# Fitting an antibody Fv to a fasciclin-domain surface: questions and answers

The target is a fasciclin domain-containing protein from a Myxococcales bacterium.

Target sequence: MRTVSLTPENTNSVSPLSSSASDRGKPSRRLDRTLADVIAREPSLRRFSRCLLATGLLDDLDEAGPFSVFAPRDQALTLPQQTFETWFEPDGVSALFDVAEFHVVRGLVADPPLPIRLPSLEGRYIPLREQAGAVLVNGQARIQDTWLARNGVLHFLDQLLVPPGIQISDSGRLSVAQRDRPSGVRLIPLRSDGCSAENLVGVGRVE

Starting antibody, heavy chain (HC) and light chain (LC): VH: EVQLVESGGGLVQPKGSLKLSCAASGFTLSDYHMNWVRQAPGKGLEWVARIYNKRRSYVTYYADSVKDRFTISRDDSQSMLYLQMNNLKTEDTAMYYCVRALSEYWGQGTSVTVSS VL: DIQMTQSPASLSASVGETVTITCRASGNIGNDLAWFQQKQGKSPQLLVYNAKYLMDGVPSRFSGSGSGTQYSLKINSLQPEDFGSYYCQHDDSRSWTFGGGTKLEIK

Predicted starting complex, target first:
Amino acid sequence: MRTVSLTPENTNSVSPLSSSASDRGKPSRRLDRTLADVIAREPSLRRFSRCLLATGLLDDLDEAGPFSVFAPRDQALTLPQQTFETWFEPDGVSALFDVAEFHVVRGLVADPPLPIRLPSLEGRYIPLREQAGAVLVNGQARIQDTWLARNGVLHFLDQLLVPPGIQISDSGRLSVAQRDRPSGVRLIPLRSDGCSAENLVGVGRVE
Amino acid sequence: EVQLVESGGGLVQPKGSLKLSCAASGFTLSDYHMNWVRQAPGKGLEWVARIYNKRRSYVTYYADSVKDRFTISRDDSQSMLYLQMNNLKTEDTAMYYCVRALSEYWGQGTSVTVSS
Amino acid sequence: DIQMTQSPASLSASVGETVTITCRASGNIGNDLAWFQQKQGKSPQLLVYNAKYLMDGVPSRFSGSGSGTQYSLKINSLQPEDFGSYYCQHDDSRSWTFGGGTKLEIK
């Protein structure tokens, strides 16, 4: 049966797969587009797509791959918009790189039985467990659906994956658990007038 | 299978220099951050240095005990990791391990002895 | 930087006993903690990652637990092959910090 879709990204490349396969990590759809194209155009992934774009990872997902992407739907990212914007500020963006990369794995992780752990691009393992017909990712997130793209697989999640050492505060702010440390180093502004000798003080760090 | 093989250790006098090598096989080195870890005789493990992969622009970090004396580097095209050690001290005497960032894969180690 | 305080430094136990090794971090490390076993003359081997997940082939008598600043490795029903040194390790994305180690010896 040909699928008719009102969105442009779904109409010219979709091949139907078994509808019952997605609850075990089996693909339910196949799309003749890259992961980058699919994610960028998917209405349920607006916040995740923005995270990938801001970290430059979305462009990397346009390459040959194969990649496996674990994508939290917008329902999994329900924090207030103003708080979400803080993830993109200089103080938050370092943690955002780690978070975004933790959702991406090189290789094709599609057909059960899935591996029990995955090496993320971030550099830490993502544990996987099969439980009662569902796949738990990072201990808590559930795969809701799985699509094949030209260069990999997209798994939709009901929760964000938070790598070890990253925190989301009660207010929803993203931070590195131990990199948010004020050092004793005071930031010294660069001289703009050319006359001050005070720029001899050491390099400042924001931590 | 993943393998990491260290070489280049030996006996060296204080203030001398030595360059350690680590040959990687069974995986694409350019995908991974890499570390050196050392263990003095009868002592615990001490992290020495890290070099990030190509996507993180090969950024490096060093333990305070070796900063400005040691240089970590990599040649992804030859699947090699290096540790250039300058101004060596007796407290640098240790077994040196090459370790992939996921900590699952360690080399067998190469022994460095700094002694007059 | 984060300090990792591992205790005890040494431990004697008999085959069949249960032992617990602890690591305390000087600040919240967000479960970014691993446990290693090192047998005499060998390279360390990763046992536990992300505080509580066992590597393939690690017997189920090993378990990792903890959160925040306090973490433990428990070994139930010790076997002869479990004796050696154990280390915790934290990865703060710039550096690794190891605990001081625990030497587990047969009584």

Every structure and every effect on binding described here is inferred by computation; none has been observed in an experiment.

## CDR-L1 and CDR-H2

Q: The first variant changes LC aspartate 32 to valine (numbering runs sequentially along each chain). In CDR-L1, Asp32 forms a salt bridge with the target's Arg124 and also rests against Arg124 and Pro164. What does the edit do?

A: Computed binding goes down by a large margin, and the starting design remains the running best. The model no longer places the variant reliably on the target, so there are no new contacts to read. A likely reason is that valine is nonpolar and cannot pair with the positive charge of Arg124.

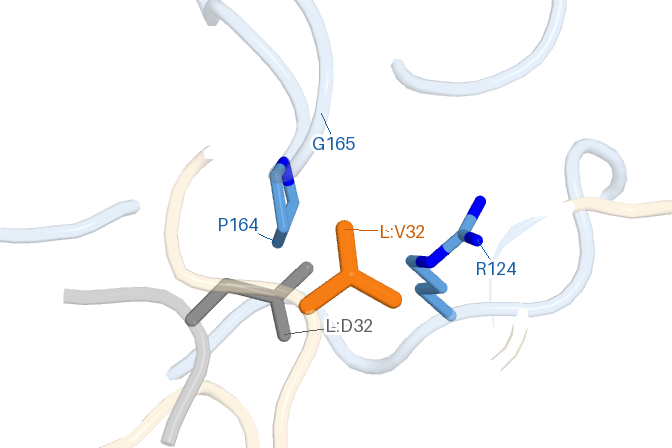
LC aspartate 32 to valine, with the old side chain in gray, the new one in orange and target residues Arg124, Pro164 and Gly165 in blue. Here and below, any dashes link polar atoms that lie close in one sampled model; the discussion ignores those that don't recur across predictions.

Q: Next comes HC arginine 55 to asparagine, in CDR-H2. Arg55 lies against the target's Glu101 and forms a salt bridge with it. How does asparagine fare?

A: The edit is predicted to diminish binding strongly, so it is not carried forward. Again the modelled complex has no dependable arrangement. Asparagine is polar but uncharged and shorter than arginine, which probably costs the attraction to Glu101.

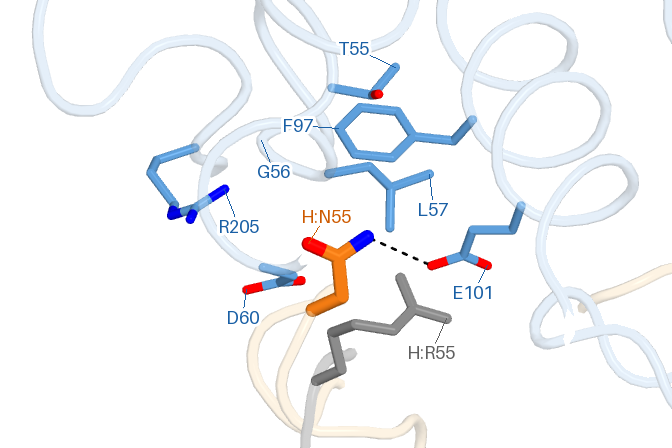
HC arginine 55 to asparagine, shown with target residues Thr55, Gly56, Leu57, Asp60, Phe97, Glu101 and Arg205.

## The light-chain framework and CDR-H2

Q: LC tyrosine 49 to tryptophan alters a framework residue beside CDR-L2. Tyr49 nestles against the target's Arg117, Tyr125 and Pro127. Does a larger aromatic ring suit this place?

A: The predicted effect is strongly negative, and the running best stays as it is. The variant's placement on the target is too uncertain to yield contacts. Tryptophan is aromatic too, so aromaticity alone does not seem to be enough; its extra bulk may be hard to accommodate.

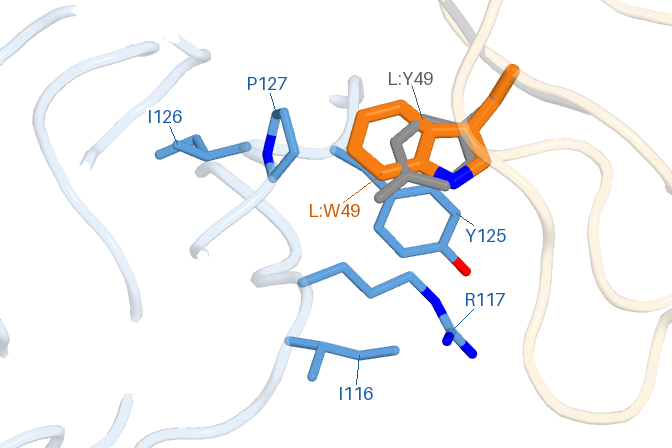
LC tyrosine 49 to tryptophan, with the variant laid onto the earlier design's pose and target residues Ile116, Arg117, Tyr125, Ile126 and Pro127 drawn.

Q: HC arginine 56 to phenylalanine returns to CDR-H2. Arg56 forms salt bridges with two acidic target residues, Asp98 and Glu101. What follows when an aromatic side chain takes its place?

A: Computed binding drops steeply, and the edit is set aside. No trustworthy pose emerges. The plainest inference is a charge problem: phenylalanine offers nothing to balance Asp98 and Glu101.

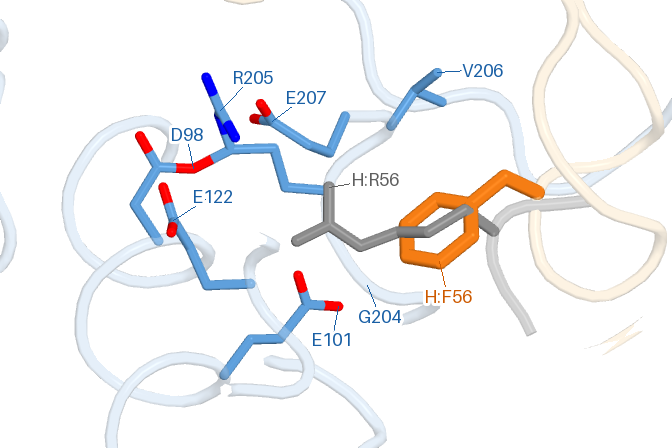
HC arginine 56 to phenylalanine, with target residues Asp98, Glu101, Glu122, Gly204, Arg205, Val206 and Glu207.

Q: LC tyrosine 49 to asparagine revisits the framework position, where Tyr49 still touches the target's Arg117, Tyr125 and Pro127. Can a small polar side chain serve there?

A: The edit is predicted to diminish binding by a wide margin, leaving the running best unchanged. The model cannot settle on a binding arrangement. Asparagine lacks the ring and much of the size of tyrosine, so lost contact surface is a reasonable explanation.

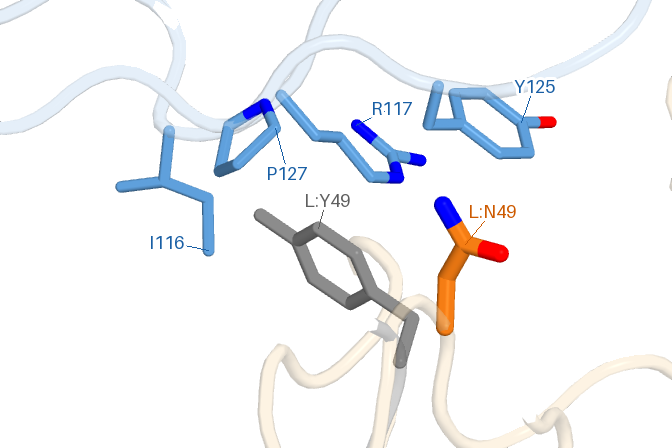
LC tyrosine 49 to asparagine, with target residues Ile116, Arg117, Tyr125 and Pro127.

## CDR-H3 and the light-chain framework

Q: HC leucine 102 to phenylalanine changes the tip of the interface formed by CDR-H3. Leu102 sits against the target's Pro119, Gly123, Arg124 and Tyr125. What does an aromatic ring do here?

A: Computed binding goes up, and the variant becomes the running best. Phe102 meets the same four target residues as leucine did, so the contact list itself does not account for the gain. The larger, aromatic side chain may simply fill this patch better, beside Pro119 and Tyr125.

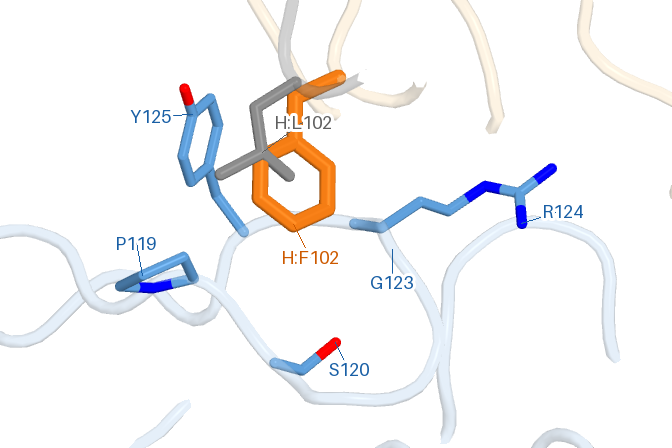
HC leucine 102 to phenylalanine, with target residues Pro119, Ser120, Gly123, Arg124 and Tyr125.

Q: On the design with HC Phe102, LC tyrosine 49 to methionine tests a flexible, nonpolar side chain. Tyr49 contacts the target's Arg117, Tyr125 and Pro127. Is methionine an adequate substitute?

A: The predicted effect is negative, and large, so Tyr49 stays. The variant gives no reliable pose. Methionine has neither an aromatic ring nor a hydroxyl group, and either absence could matter.

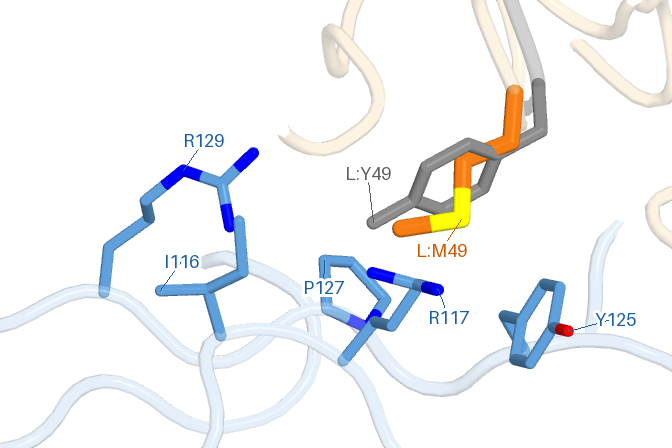
LC tyrosine 49 to methionine, with target residues Ile116, Arg117, Tyr125, Pro127 and Arg129.

## CDR-L1

Q: LC glycine 30 to leucine adds a side chain where there is none. Gly30 reaches the target only through a hydrogen bond between its backbone and that of Gly165. What does the added bulk bring?

A: The edit is predicted to boost binding, and it joins HC Phe102 in the running best. Leu30 keeps the backbone hydrogen bond and now also covers Gly165, Gln167 and Ala177, which suggests that the added nonpolar surface helps. The pose shifts as well: HC Asp31 moves its packing from Arg106 to Leu121, HC His33 gains a hydrogen bond to Glu101, and LC Asp32 loses its packing against Arg124. The gain may therefore not be purely local.

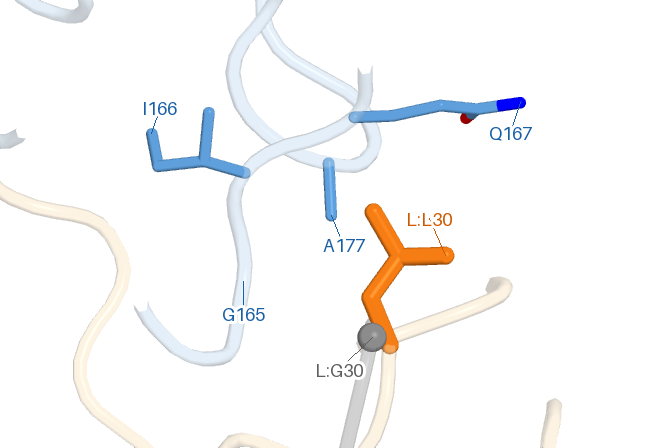
LC glycine 30 to leucine, with target residues Gly165, Ile166, Gln167 and Ala177.

Q: LC aspartate 32 to asparagine removes a charge but keeps a similar size. Asp32 now forms a salt bridge with the target's Arg124 and rests against Pro164 and Gly165. Is the charge essential?

A: Computed binding holds level, and Asp32 is retained. Asn32 makes a hydrogen bond to Arg124 and still touches Pro164 and Gly165. Polarity may thus be enough at this position, even though LC Asp91 loses its packing and backbone hydrogen bond to Arg124 in this model.

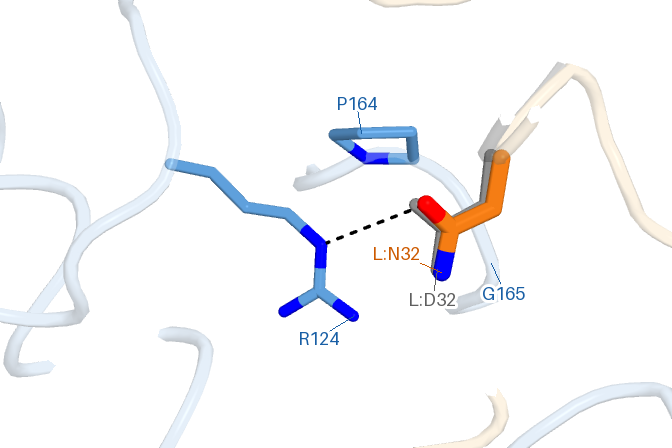
LC aspartate 32 to asparagine, with target residues Arg124, Pro164 and Gly165.

## CDR-H3 and CDR-L1

Q: HC alanine 101 to serine makes a small change next to Phe102. Ala101 only grazes the target's Glu122 and Gly123. Can so modest an edit register?

A: It does: computed binding goes up, and Ser101 enters the running best. Yet Ser101 itself has no lasting contact with the target. Nearby, HC Phe102 regains its packing on Pro119 and Tyr125, and HC Asp31 returns to Arg106, while HC His33 loses its hydrogen bond to Glu101. These shifts may contribute, but the contacts do not clearly explain the result.

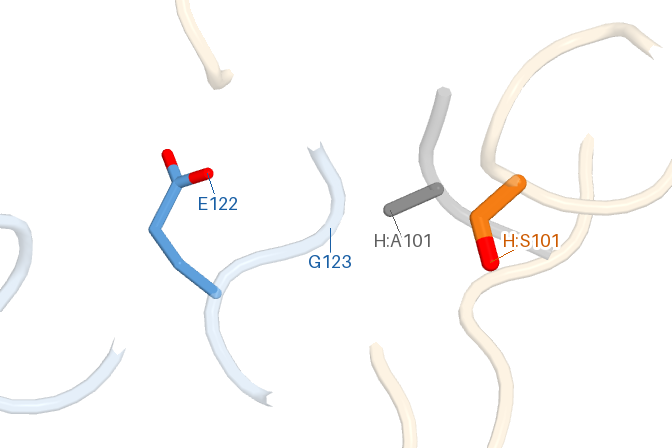
HC alanine 101 to serine, with target residues Glu122 and Gly123.

Q: LC leucine 30 to valine trims the CDR-L1 side chain. Leu30 covers the target's Gly165, Ile166, Gln167 and Ala177 and keeps its backbone hydrogen bond to Gly165. How much does the trimming matter?

A: Computed binding is essentially unchanged, and Leu30 stays. Val30 preserves the backbone bond and the contacts with Gly165 and Gln167, but loses those with Ile166 and Ala177. Both side chains are nonpolar, which may be why the smaller one suffices.

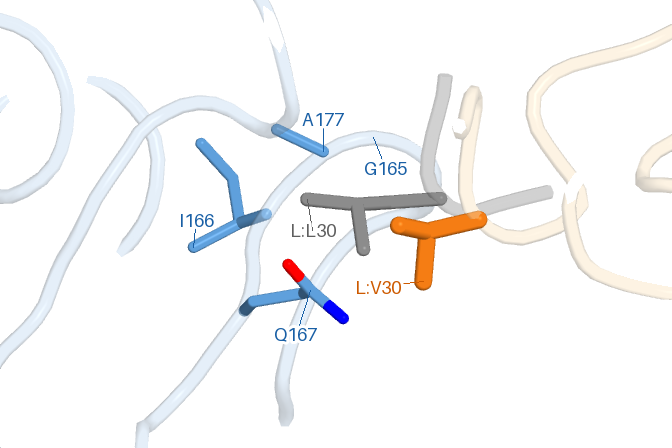
LC leucine 30 to valine, with target residues Gly165, Ile166, Gln167 and Ala177.

Q: HC glutamate 104 to tryptophan replaces an acid in CDR-H3. Glu104 forms a salt bridge with the target's Arg117 and a hydrogen bond to Tyr125. Can a large aromatic side chain stand in?

A: Computed binding falls sharply, and Glu104 is kept. Trp104 finds no stable partner on the target, the pose moves, and HC Phe102 gives up Pro119 and Tyr125 for Glu122. The loss of the negative charge facing Arg117 is a probable cause.

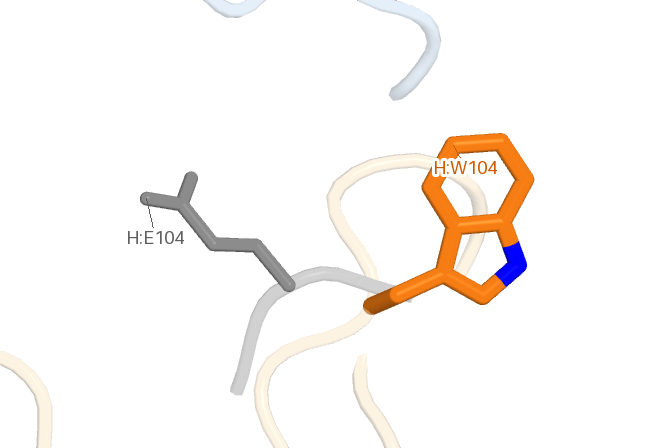
HC glutamate 104 to tryptophan, with the old binder laid onto the new pose and no target residue close enough to be drawn.

## CDR-L2 and CDR-L1

Q: LC tyrosine 53 to tryptophan enlarges a ring in CDR-L2. Tyr53 lies against the target's Pro127 and Arg129. Is there something to gain from more surface?

A: The predicted effect is neutral, so Tyr53 remains. Trp53 keeps both contacts and adds Gly139. Either aromatic side chain seems to fit, and the extra contact brings no computed advantage.

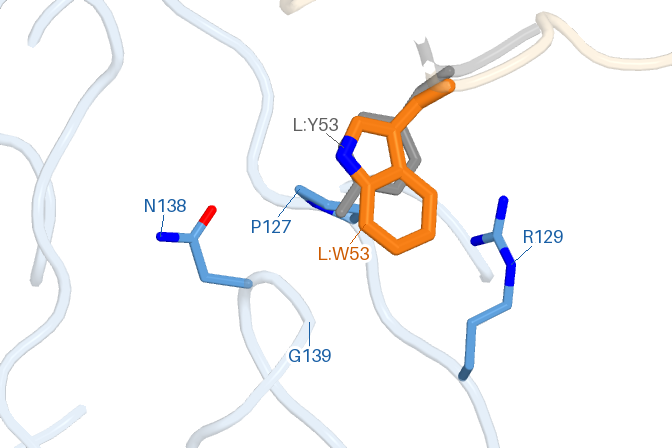
LC tyrosine 53 to tryptophan, with target residues Pro127, Arg129, Asn138 and Gly139.

Q: LC aspartate 32 to glutamate keeps the negative charge on a longer side chain. Asp32 touches the target's Arg124, Pro164 and Gly165 and forms a salt bridge with Arg124. Does extra reach help?

A: Computed binding barely moves, and the running best still carries Asp32. Glu32 retains those contacts and adds salt bridges with Arg179 and Arg181. However, the pose shifts, and LC Asp91 loses its salt bridge with Arg124 while LC Ser93 loses its hydrogen bond there. The gains and losses may offset one another.

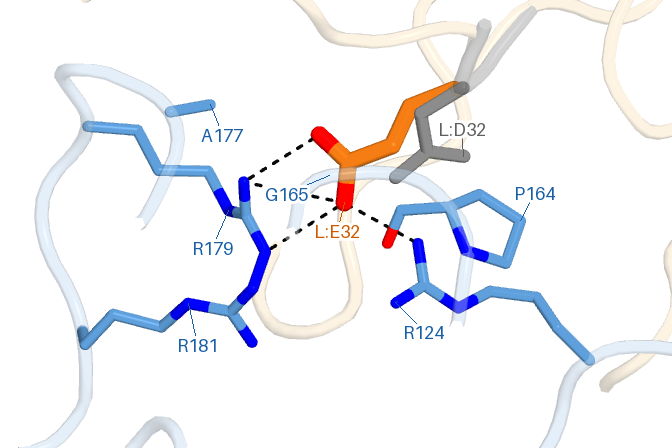
LC aspartate 32 to glutamate, with the old binder laid onto the new pose and target residues Arg124, Pro164, Gly165, Ala177, Arg179 and Arg181 drawn.

## CDR-H2 and the light-chain framework

Q: HC arginine 55 to glutamine offers a longer neutral side chain than asparagine. Arg55 now rests against the target's Leu57 and Glu101 and forms salt bridges with Asp60 and Glu101. Can hydrogen bonding replace charge?

A: The edit is predicted to diminish binding, plainly though not drastically, and Arg55 stays. In a shifted pose, Gln55 hydrogen-bonds to Asp60 and Arg106 and touches Leu121. Those contacts probably do not make up for two lost salt bridges.

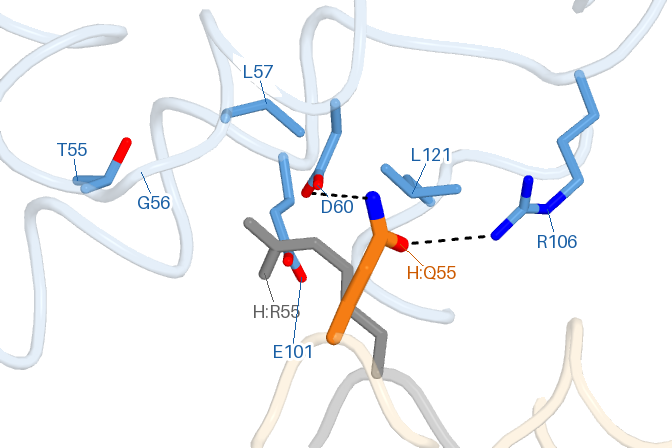
HC arginine 55 to glutamine, with target residues Thr55, Gly56, Leu57, Asp60, Glu101, Arg106 and Leu121.

Q: LC tyrosine 49 to histidine combines a ring with polarity. Tyr49 contacts the target's Arg117, Tyr125 and Pro127. Is that combination sufficient?

A: Computed binding goes down, again by a clear margin, and Tyr49 is retained. His49 hydrogen-bonds to Arg117 and touches Tyr125, but its contact with Pro127 is gone, as is the packing of LC Asp91 on Arg124. Histidine's smaller ring may leave too little surface here.

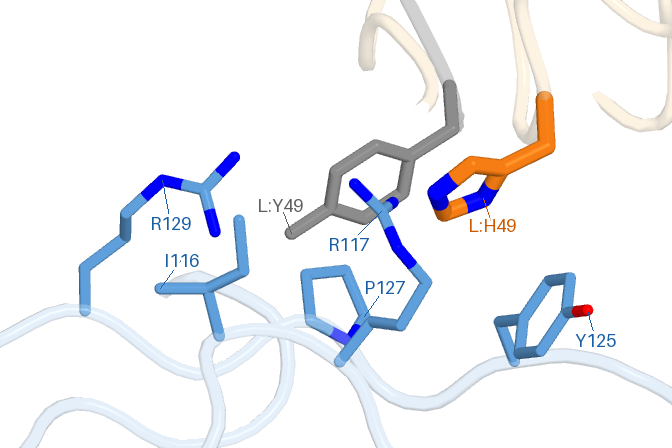
LC tyrosine 49 to histidine, with target residues Ile116, Arg117, Tyr125, Pro127 and Arg129.

## The overall best

The overall best design carries HC Phe102, LC Leu30 and HC Ser101. Its computed binding is far above that of the starting antibody.

Final antibody, heavy and light chains: VH: EVQLVESGGGLVQPKGSLKLSCAASGFTLSDYHMNWVRQAPGKGLEWVARIYNKRRSYVTYYADSVKDRFTISRDDSQSMLYLQMNNLKTEDTAMYYCVRSFSEYWGQGTSVTVSS VL: DIQMTQSPASLSASVGETVTITCRASGNILNDLAWFQQKQGKSPQLLVYNAKYLMDGVPSRFSGSGSGTQYSLKINSLQPEDFGSYYCQHDDSRSWTFGGGTKLEIK

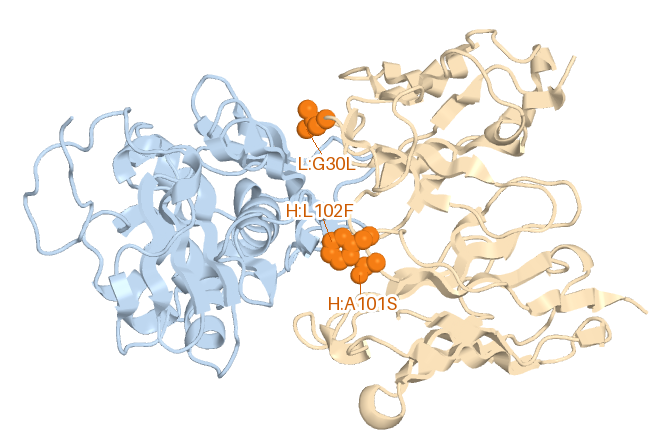
The whole final complex, with the target in pale blue, the binder in pale orange and the side chains that differ from the start as orange spheres.

## What this target wants from a binder

The predictions favor matching charge to charge. On the target's acidic side, around Asp60, Asp98 and Glu101, HC positions 55 and 56 call for arginine; the neutral replacements tried there all lower computed binding. On its basic side, HC Glu104 faces Arg117, and tryptophan is a poor exchange. LC position 32 faces Arg124 and wants a polar side chain: aspartate, asparagine and glutamate score alike, while valine fares badly, though it was tried on an earlier version of the design.

Between these charges, the predictions favor well-fitted surface. HC position 102 gains from phenylalanine over leucine. LC position 30 gains from a nonpolar side chain, with leucine and valine equivalent. LC position 53 accepts tyrosine or tryptophan. LC Tyr49 is the least forgiving: tryptophan, asparagine, methionine and histidine all do worse, so neither a ring nor polarity alone is enough. HC Ser101 also helps, for reasons the contacts leave open.

What to avoid, then, is neutralizing the arginines of CDR-H2, putting a nonpolar side chain opposite Arg124, or replacing LC Tyr49. LC Arg94 sits near the target's Arg179, a pairing of like charges that remains untested.